User: My starting design is an antibody Fv against a plasmid stabilization protein. How does it sit on the target?

Target: MPQVIVTEDAAQGLERCRQFLAAKAPEAAKRAGQAIERQFLLLETAPDIGRPFPEMPELRELVIAFGDSGYVALYHHEPTADAVYVLAFRHQKEAGN

Starting design: VH: QVQLQESGPGLVKPSETLSLTCTVSGFSIRSSSLHWVRQAPGKGLEWLGVIRYNGRALYNTPFTSRLTISVDTSKNQFSLKLSSVTAADTAVYYCARGESSHFGHWGQGTLVTVSS VL: EIVLTQSPDFQSVTPKEKVTITCRASQSANDNLHWYQQKPDQSPKLLIKHVSTLESGIPSRFSGSGSGTDFTLTINSLEAEDAATYYCQQVSEDGWTFGQGTKLEIK

Backbone model:
């Protein structure tokens, strides 16, 4: 059963999102982090929950609702490595992955 | 051959803790998610929660305060504890193997009755 | 909150008829919508996974279709052993959710 592995690009996206929200609303940043962690656990359990990414259908997007918007994680499930690689992470209102 | 088998007491008194064990064989518990699902008499299926081999669990929202799922990888077992039970918790309890987002293999189910 | 609503709740059916059961999801299921059959006093049995993929060992008279929020299970020539309760199931951010079930009985 796969493990979520956050790549360098995705980690930079996560930190950017955390810093942006924490600067405006520290309590909301804590809740957003909890929501993201819950969704990563769900992703490890059911890797096919994300939508196929149109440009590269081998990849999937997981939309994580939060407040009146949310986040998008671009990921790849690699069964042979027993892993889910999160390749990019962004706020829903940011430009692409 | 994949097998899952529930075991535990069939009768539990109100306010006590319901405790069940699922013993699995024919697959690696490291390769699948392990689920509990219940069905009250004459009612539909209700997902309770899931656990992974590393002990991380996710619970259905109504049960987060009462439900604990645990795993013992050395025994190929996972278990359910549901505290403070009432008659509404009377159901057949199934353990199931998660194959990504669906349940390909189920235990036979065990009826648990909550009664004085 | 994710809800799966099946229709009908109950249907009395005649052998050899075509039977259609619907499942409506309160939000998109993508390709993670599945169907189960449950006969009395038995465990659920997976029939169809990922909308339309027939599970190994399931007769070809069963088929699934749909997209977005609307999904259908079809039995294309009902047999007596198909009398059972049928459930759809989805995984979402709230976890695993089942429809309320559709019971088929033989007339």
């Amino acid at each position: 059963m796969p493990q979520v592995i956050v790549t360098e690009d995705a980690a930079q996206g996560l930190e950017r999102c955390r810093q942006f929200l924490a600067a405006k609303a520290p309590e909301a940043a804590k809740r957003a982090g909890q929501a993201i962690e819950r969704q990563f656990l769900l992703l490890e359990t059911a890797p096919d929950i994300g939508r196929p990414f149109p440009e590269m259908p081998e990849l999937r997007e997981l939309v994580i609702a939060f407040g009146d918007s949310g986040y998008v994680a671009l990921y790849h499930h690699e069964p042979t490595a027993d892993a889910v690689y999160v390749l990019a992470f962004r706020h829903q209102k940011e430009a692409g992955n | 051959q994949v097998q899952l088998q529930e075991s535990g007491p069939g009768l539990v008194k109100p306010s006590e803790t319901l405790s069940l064990t699922c013993t699995v064989s024919g697959f690696s518990i490291r390769s699948s998610s392990l689920h509990w699902v219940r069905q009250a008499p004459g009612k539909g299926l209700e997902w309770l929660g899931v656990i992974r081999y590393n002990g991380r669990a996710l619970y259905n929202t109504p049960f987060t305060s009462r439900l604990t799922i645990s795993v013992d990888t050395s025994k190929n077992q996972f278990s359910l504890k549901l505290s403070s039970v009432t008659a509404a918790d009377t159901a057949v309890y199934y353990c199931a193997r998660g194959e990504s987002s669906h349940f390909g293999h189920w235990g036979q189910g065990t009826l648990v009755t909550v009664s004085s | 909150e994710i809800v799966l609503t099946q229709s009908p709740d109950f249907q009395s059916v005649t052998p050899k008829e075509k039977v259609t059961i619907t499942c409506r999801a309160s939000q998109s299921a993508n390709d993670n919508l599945h169907w189960y059959q449950q006969k009395p006093d038995q465990s659920p049995k997976l029939l169809i996974k990922h909308v339309s993929t027939l599970e190994s060992g399931i007769p070809s008279r069963f088929s699934g279709s749909g997209s977005g929020t609307d999904f259908t299970l079809t039995i294309n020539s009902l047999e007596a052993e198909d009398a059972a309760t049928y459930y759809c199931q989805q995984v979402s951010e709230d976890g695993w959710t089942f429809g309320q079930g559709t019971k088929l009985e033989i007339k």

Advisor: Everything said here about structure and binding comes from computed predictions, not measurements. Numbering is sequential along each chain.

VH Arg52 and Arg56 form salt bridges with Glu44 on a target helix, while CDR-H1 meets the target's Met1. VL Trp96 rests against target Leu42, Thr45 and Ala46. In the loop after that helix, Asp48 takes hydrogen bonds from VH Ser100, VH Ser101 and VL His50. VL Asp31 pairs with Arg60 on a target strand.

User: VL Glu93, in CDR-L3, hydrogen-bonds through its backbone to target Gln39. Would Glu93Arg be a step backward?

Advisor: No, the prediction is more like standing still. Arginine keeps the backbone bond, which plausibly explains why charge reversal is tolerated. VL Val91 gains contact with target Ala46, while VH loses hydrogen bonds to target Met1 and Asp48. The starting design remains the current lead.

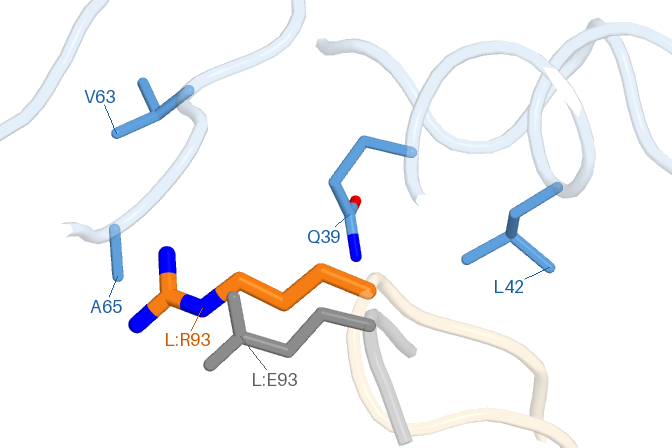
VL Glu93Arg, with the old side chain gray, the new one orange, and target Gln39, Leu42, Val63 and Ala65 blue. These views use one predicted model apiece and draw its polar contacts as dashes; only those that persist from model to model count as bonds in the text.

User: VH Ser100, in CDR-H3, hydrogen-bonds to target Asp48. Is Ser100Arg worth synthesizing for tighter binding?

Advisor: Probably not; predicted binding looks unchanged. A salt bridge to Asp48 replaces the hydrogen bond, apparently an even trade, so the candidate is set aside.

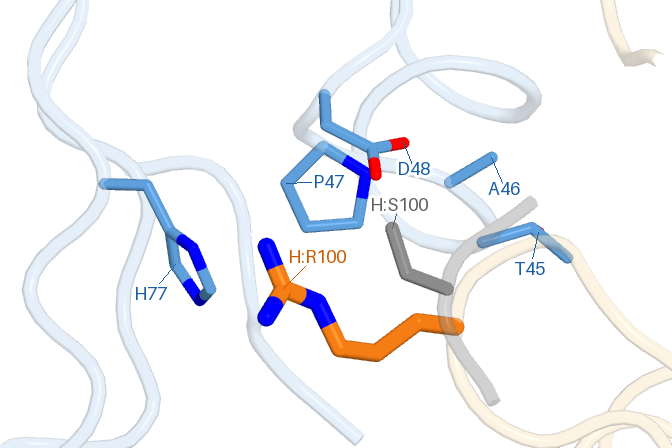
VH Ser100Arg beside target Pro47, Asp48 and His77.

User: VH Leu58, in CDR-H2, lies against target Arg38. Does Leu58Phe improve affinity?

Advisor: No, predicted affinity drops sharply. The candidate cannot be placed reliably on the target, so its contacts are unknown. A rigid aromatic ring may be too bulky beside this helix.

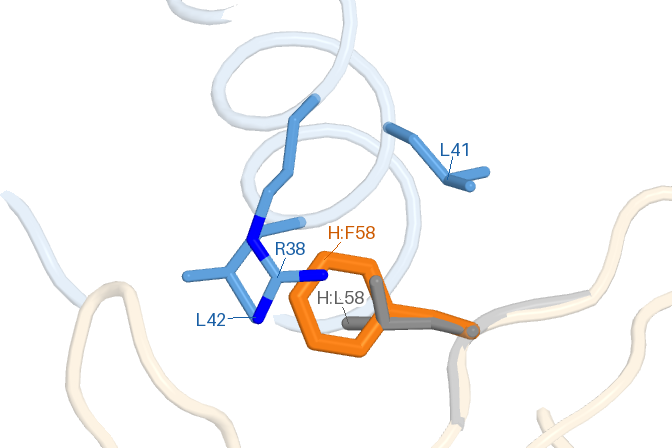
VH Leu58Phe laid onto the earlier design's pose, with target Arg38, Leu41 and Leu42.

User: VH Arg52, also in CDR-H2, touches target Met1, bonds to the Pro2 backbone and pairs with Glu44. Does Arg52Met damage the interface?

Advisor: Yes, binding is expected to suffer. No dependable pose emerges, but methionine lacks the charge and hydrogen-bond donors that arginine uses here, a likely reason for the loss.

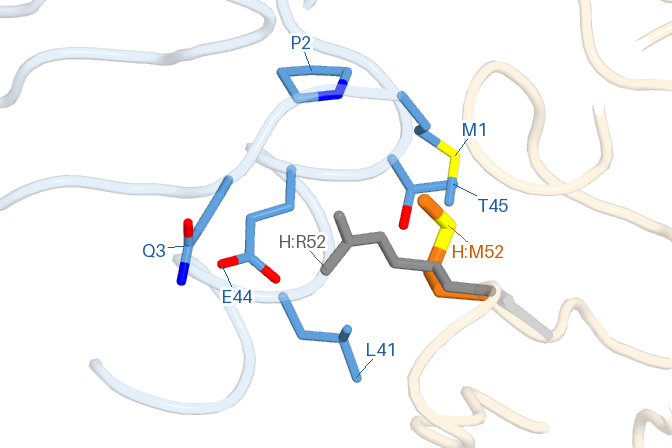
VH Arg52Met laid onto the earlier design's pose, near target Met1, Pro2 and Glu44.

User: Back at VL Glu93, with its backbone bond to target Gln39, would Glu93Asn be a step backward?

Advisor: No, a predicted step forward. Asparagine keeps that bond, nestles against Gln39, and adds side-chain hydrogen bonds to Gln39 and the backbone of target Val63. Its short amide can both donate and accept, which seems to suit bridging the helix and strand. This candidate becomes the current lead.

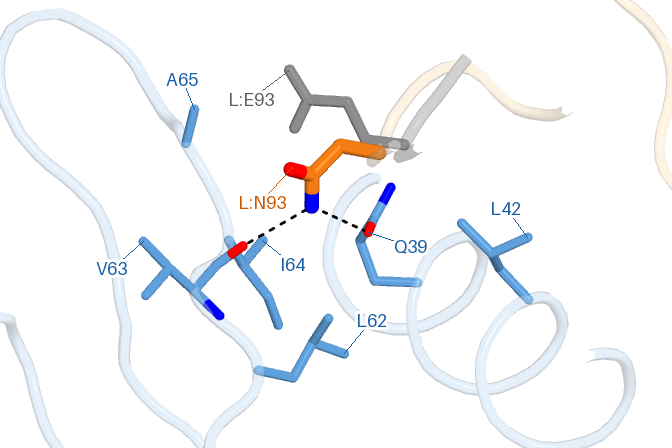
VL Glu93Asn among target Gln39, Val63 and Ala65.

User: In that lead, VH Ser100 still bonds to target Asp48. Is Ser100Thr worth making?

Advisor: No, it is predicted to bind worse. Threonine loses the bond and only grazes target Thr45 and Ala46, while VL Asp31 ends up near the like-charged Asp48. Branching so close to the backbone may fit this loop poorly.

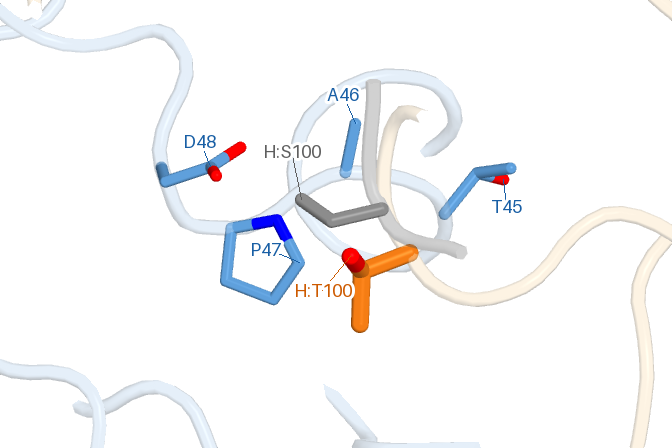
VH Ser100Thr with target Thr45, Ala46 and Asp48.

User: VL Asn93 links target Gln39 and Val63. Can you tell me whether Asn93Ile improves affinity?

Advisor: No, computed affinity drops. Isoleucine retains the backbone bond and packing with Gln39, but its hydrocarbon side chain makes neither of the amide's hydrogen bonds. Filling the space is apparently not enough.

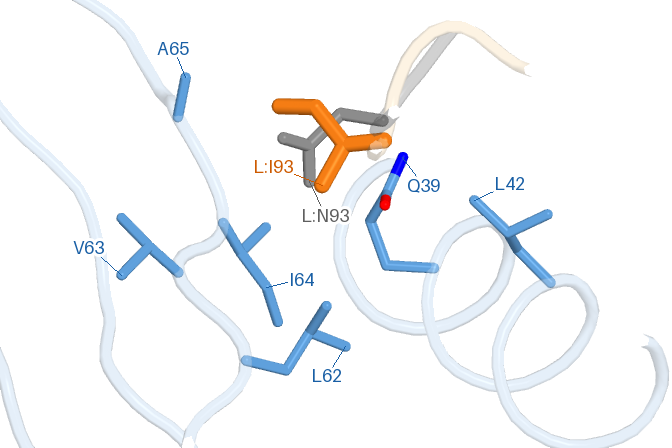
VL Asn93Ile near target Gln39, Leu42 and Val63.

User: VL Gly95, in CDR-L3, only brushes target Leu42. Would Gly95Met damage the interface?

Advisor: Yes, modelled binding suffers badly, and there is no trustworthy pose to inspect. The loop may need glycine's small size or backbone flexibility, even though it makes little contact.

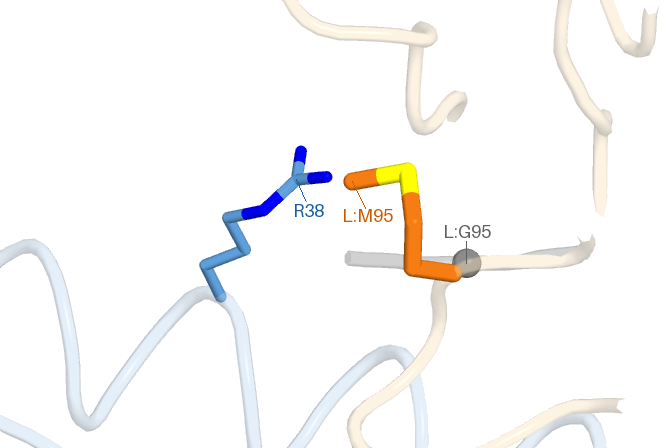
VL Gly95Met laid onto the earlier design's pose, beside target Arg38.

User: VH Arg52 still holds target Met1, Pro2 and Glu44. Would the polar substitution Arg52Gln be a step backward?

Advisor: Yes, predicted binding worsens. Glutamine touches target Met1 and Leu41 and hydrogen-bonds to Glu44 and Thr45, but gives up the salt bridge and the Pro2 bond. Elsewhere, VL Asn32 gains a bond to the target's Asp48 backbone, and VL Asn93 loses its side-chain bond to Gln39. Neutral hydrogen bonds seem a poor replacement for arginine's charge and reach.

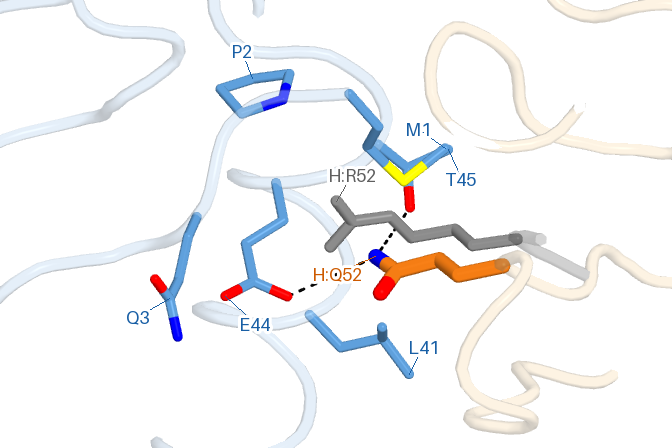
VH Arg52Gln with target Met1, Leu41, Glu44 and Thr45.

User: Given VH Ser100's hydrogen bond to target Asp48, is Ser100Glu worth synthesizing?

Advisor: Yes, likely worth it, as predicted binding improves. Glutamate lies along target Pro47 and Asp48, despite the latter's matching charge. The VH Ser101 backbone gains a bond to Asp48, VL Asn32 bonds to that residue's backbone, and VL Val91 reaches target Ala46. The packing and neighboring bonds may outweigh the repulsion. This substitution joins VL Asn93 in the current lead.

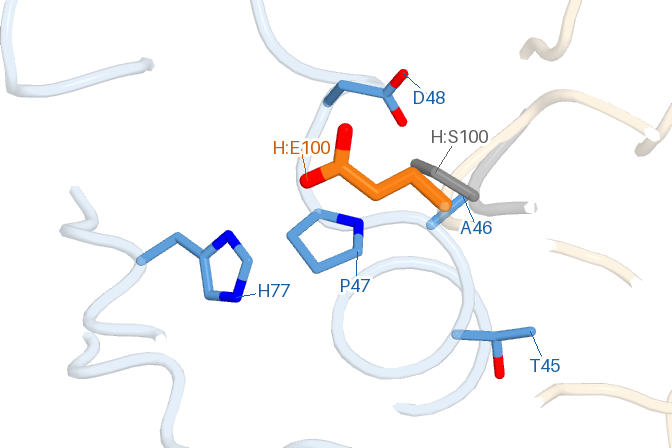
VH Ser100Glu beside target Ala46, Pro47 and Asp48.

User: VL Asn93 bonds to target Gln39 and Val63 through its amide. Does Asn93Gln improve affinity?

Advisor: No, affinity is expected to drop. Glutamine keeps the backbone bond to Gln39, but its side chain shifts to target Ala65, touching it and bonding to its backbone. VH Glu100 also loses contact with target Pro47, and VL Val91 with Ala46. The extra methylene probably carries the amide past its best partners.

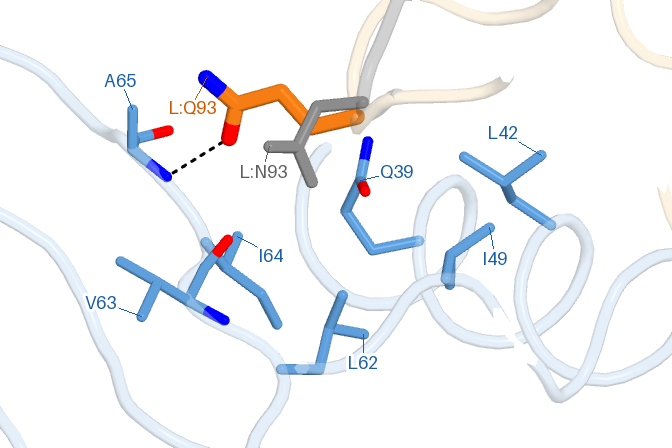
VL Asn93Gln among target Gln39, Val63 and Ala65.

User: VL Asn32, in CDR-L1, sits against target Asp48 and bonds to its backbone. Does Asn32Ala damage the interface?

Advisor: No, it is predicted to benefit binding. Alanine hardly reaches Asp48, but VL Asn30 moves from target Arg51 to Ile49, and VL Asn93 adds a bond to the target's Ala65 backbone. VL Val91 loses its contact with target Ala46. A smaller residue may let the surrounding loops settle better. The current lead now carries this substitution too.

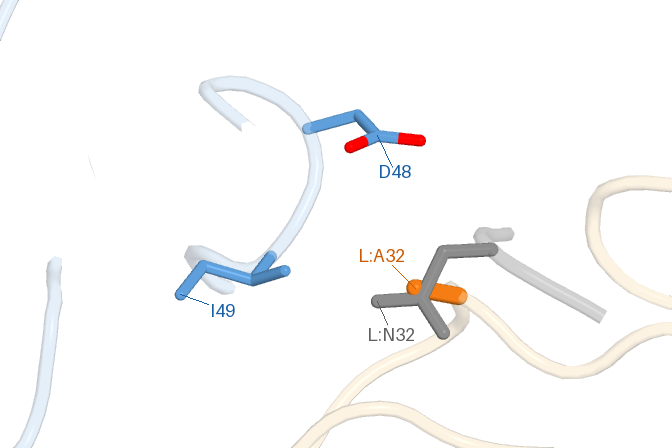
VL Asn32Ala next to target Asp48 and Ile49.

User: VH Arg52 now bonds to the target's Glu44 backbone, besides its salt bridge and its Met1 and Pro2 contacts. Would Arg52His be a step backward?

Advisor: Yes, computed binding worsens greatly. The Fv adopts a different pose, with histidine against target Thr45 and Pro47. Shorter and mostly uncharged, histidine probably cannot anchor Glu44 as arginine does, consistent with the methionine and glutamine results.

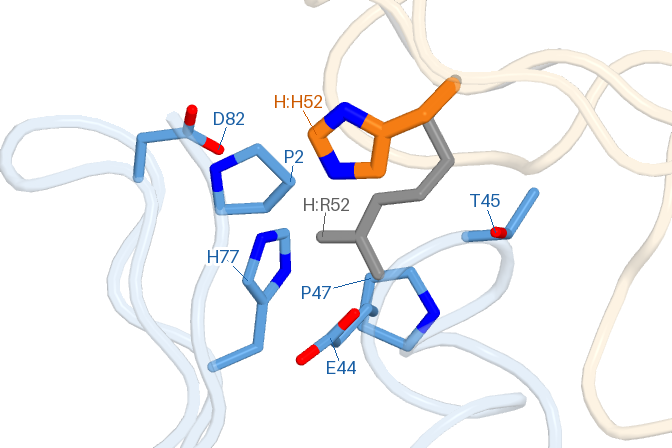
VH Arg52His with the old binder laid onto the new pose, near target Glu44, Thr45 and Pro47.

User: VL Asn93 now engages target Gln39 and the backbones of Val63 and Ala65. Is Asn93Asp worth making for tighter binding?

Advisor: No, it is predicted to bind far worse. The pose changes, and aspartate forms a salt bridge with target Arg38 instead. Although similar in size to asparagine, its side chain cannot donate hydrogen bonds, which likely breaks the link to the strand.

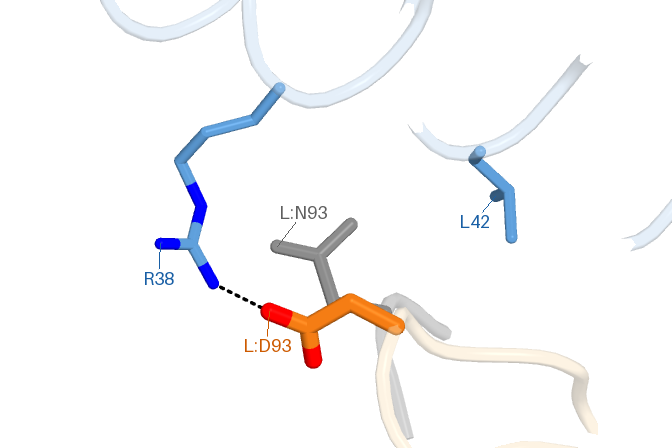
VL Asn93Asp with the old binder laid onto the new pose, near target Arg38 and Leu42.

User: VH Val50, in CDR-H2, makes only glancing contact with target Thr45 in the current lead. Does Val50Ile improve affinity?

Advisor: No, predicted affinity falls steeply. Isoleucine does press against Thr45, but VH Arg30 loses its backbone bond to target Met1, VH Arg52 its bond to Pro2, and VH Arg56 its salt bridge with Glu44. The added methyl group may wedge these anchors away. Valine stays.

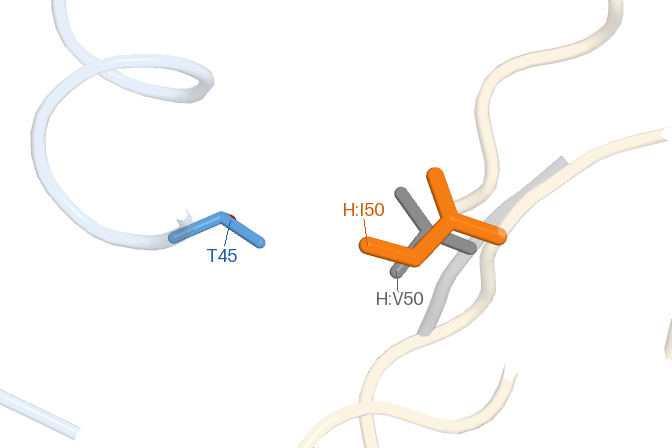
VH Val50Ile facing target Thr45.

User: Which design comes out best overall?

Advisor: The one combining VH Ser100Glu, VL Asn32Ala and VL Glu93Asn. It is predicted to bind far better than the starting design, and its interface is modelled with confidence.

Final design: VH: QVQLQESGPGLVKPSETLSLTCTVSGFSIRSSSLHWVRQAPGKGLEWLGVIRYNGRALYNTPFTSRLTISVDTSKNQFSLKLSSVTAADTAVYYCARGEESHFGHWGQGTLVTVSS VL: EIVLTQSPDFQSVTPKEKVTITCRASQSANDALHWYQQKPDQSPKLLIKHVSTLESGIPSRFSGSGSGTDFTLTINSLEAEDAATYYCQQVSNDGWTFGQGTKLEIK

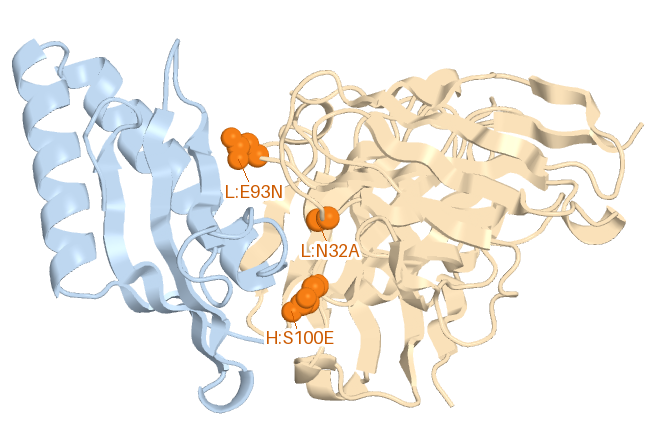
The whole final complex, with the target pale blue, the binder pale orange, and side chains that differ from the start as orange spheres.

User: What does this target want from a binder?

Advisor: The predictions favor arginines at VH 52 and 56 to hold target Glu44, with CDR-H1 against Met1. They also favor a short, neutral amide at VL 93, joining target Gln39 to the strand backbone at Val63 and Ala65. VH Leu58, VL Val91 and VL Trp96 supply hydrophobic packing around target Leu42, and VL Asp31 pairs with target Arg60, though several of these residues are untested by substitution.

Around target Asp48, which VH Ser101 and VL His50 hydrogen-bond, fit seems to matter more than charge pairing: glutamate is favored at VH 100 and a small alanine at VL 32.

The predictions argue against replacing VH Arg52, making VL 93 longer, charged or hydrophobic, and putting threonine at VH 100. They also disfavor extra bulk at VH 50, VH 58 and VL 95, where even a light contact need not mean spare room.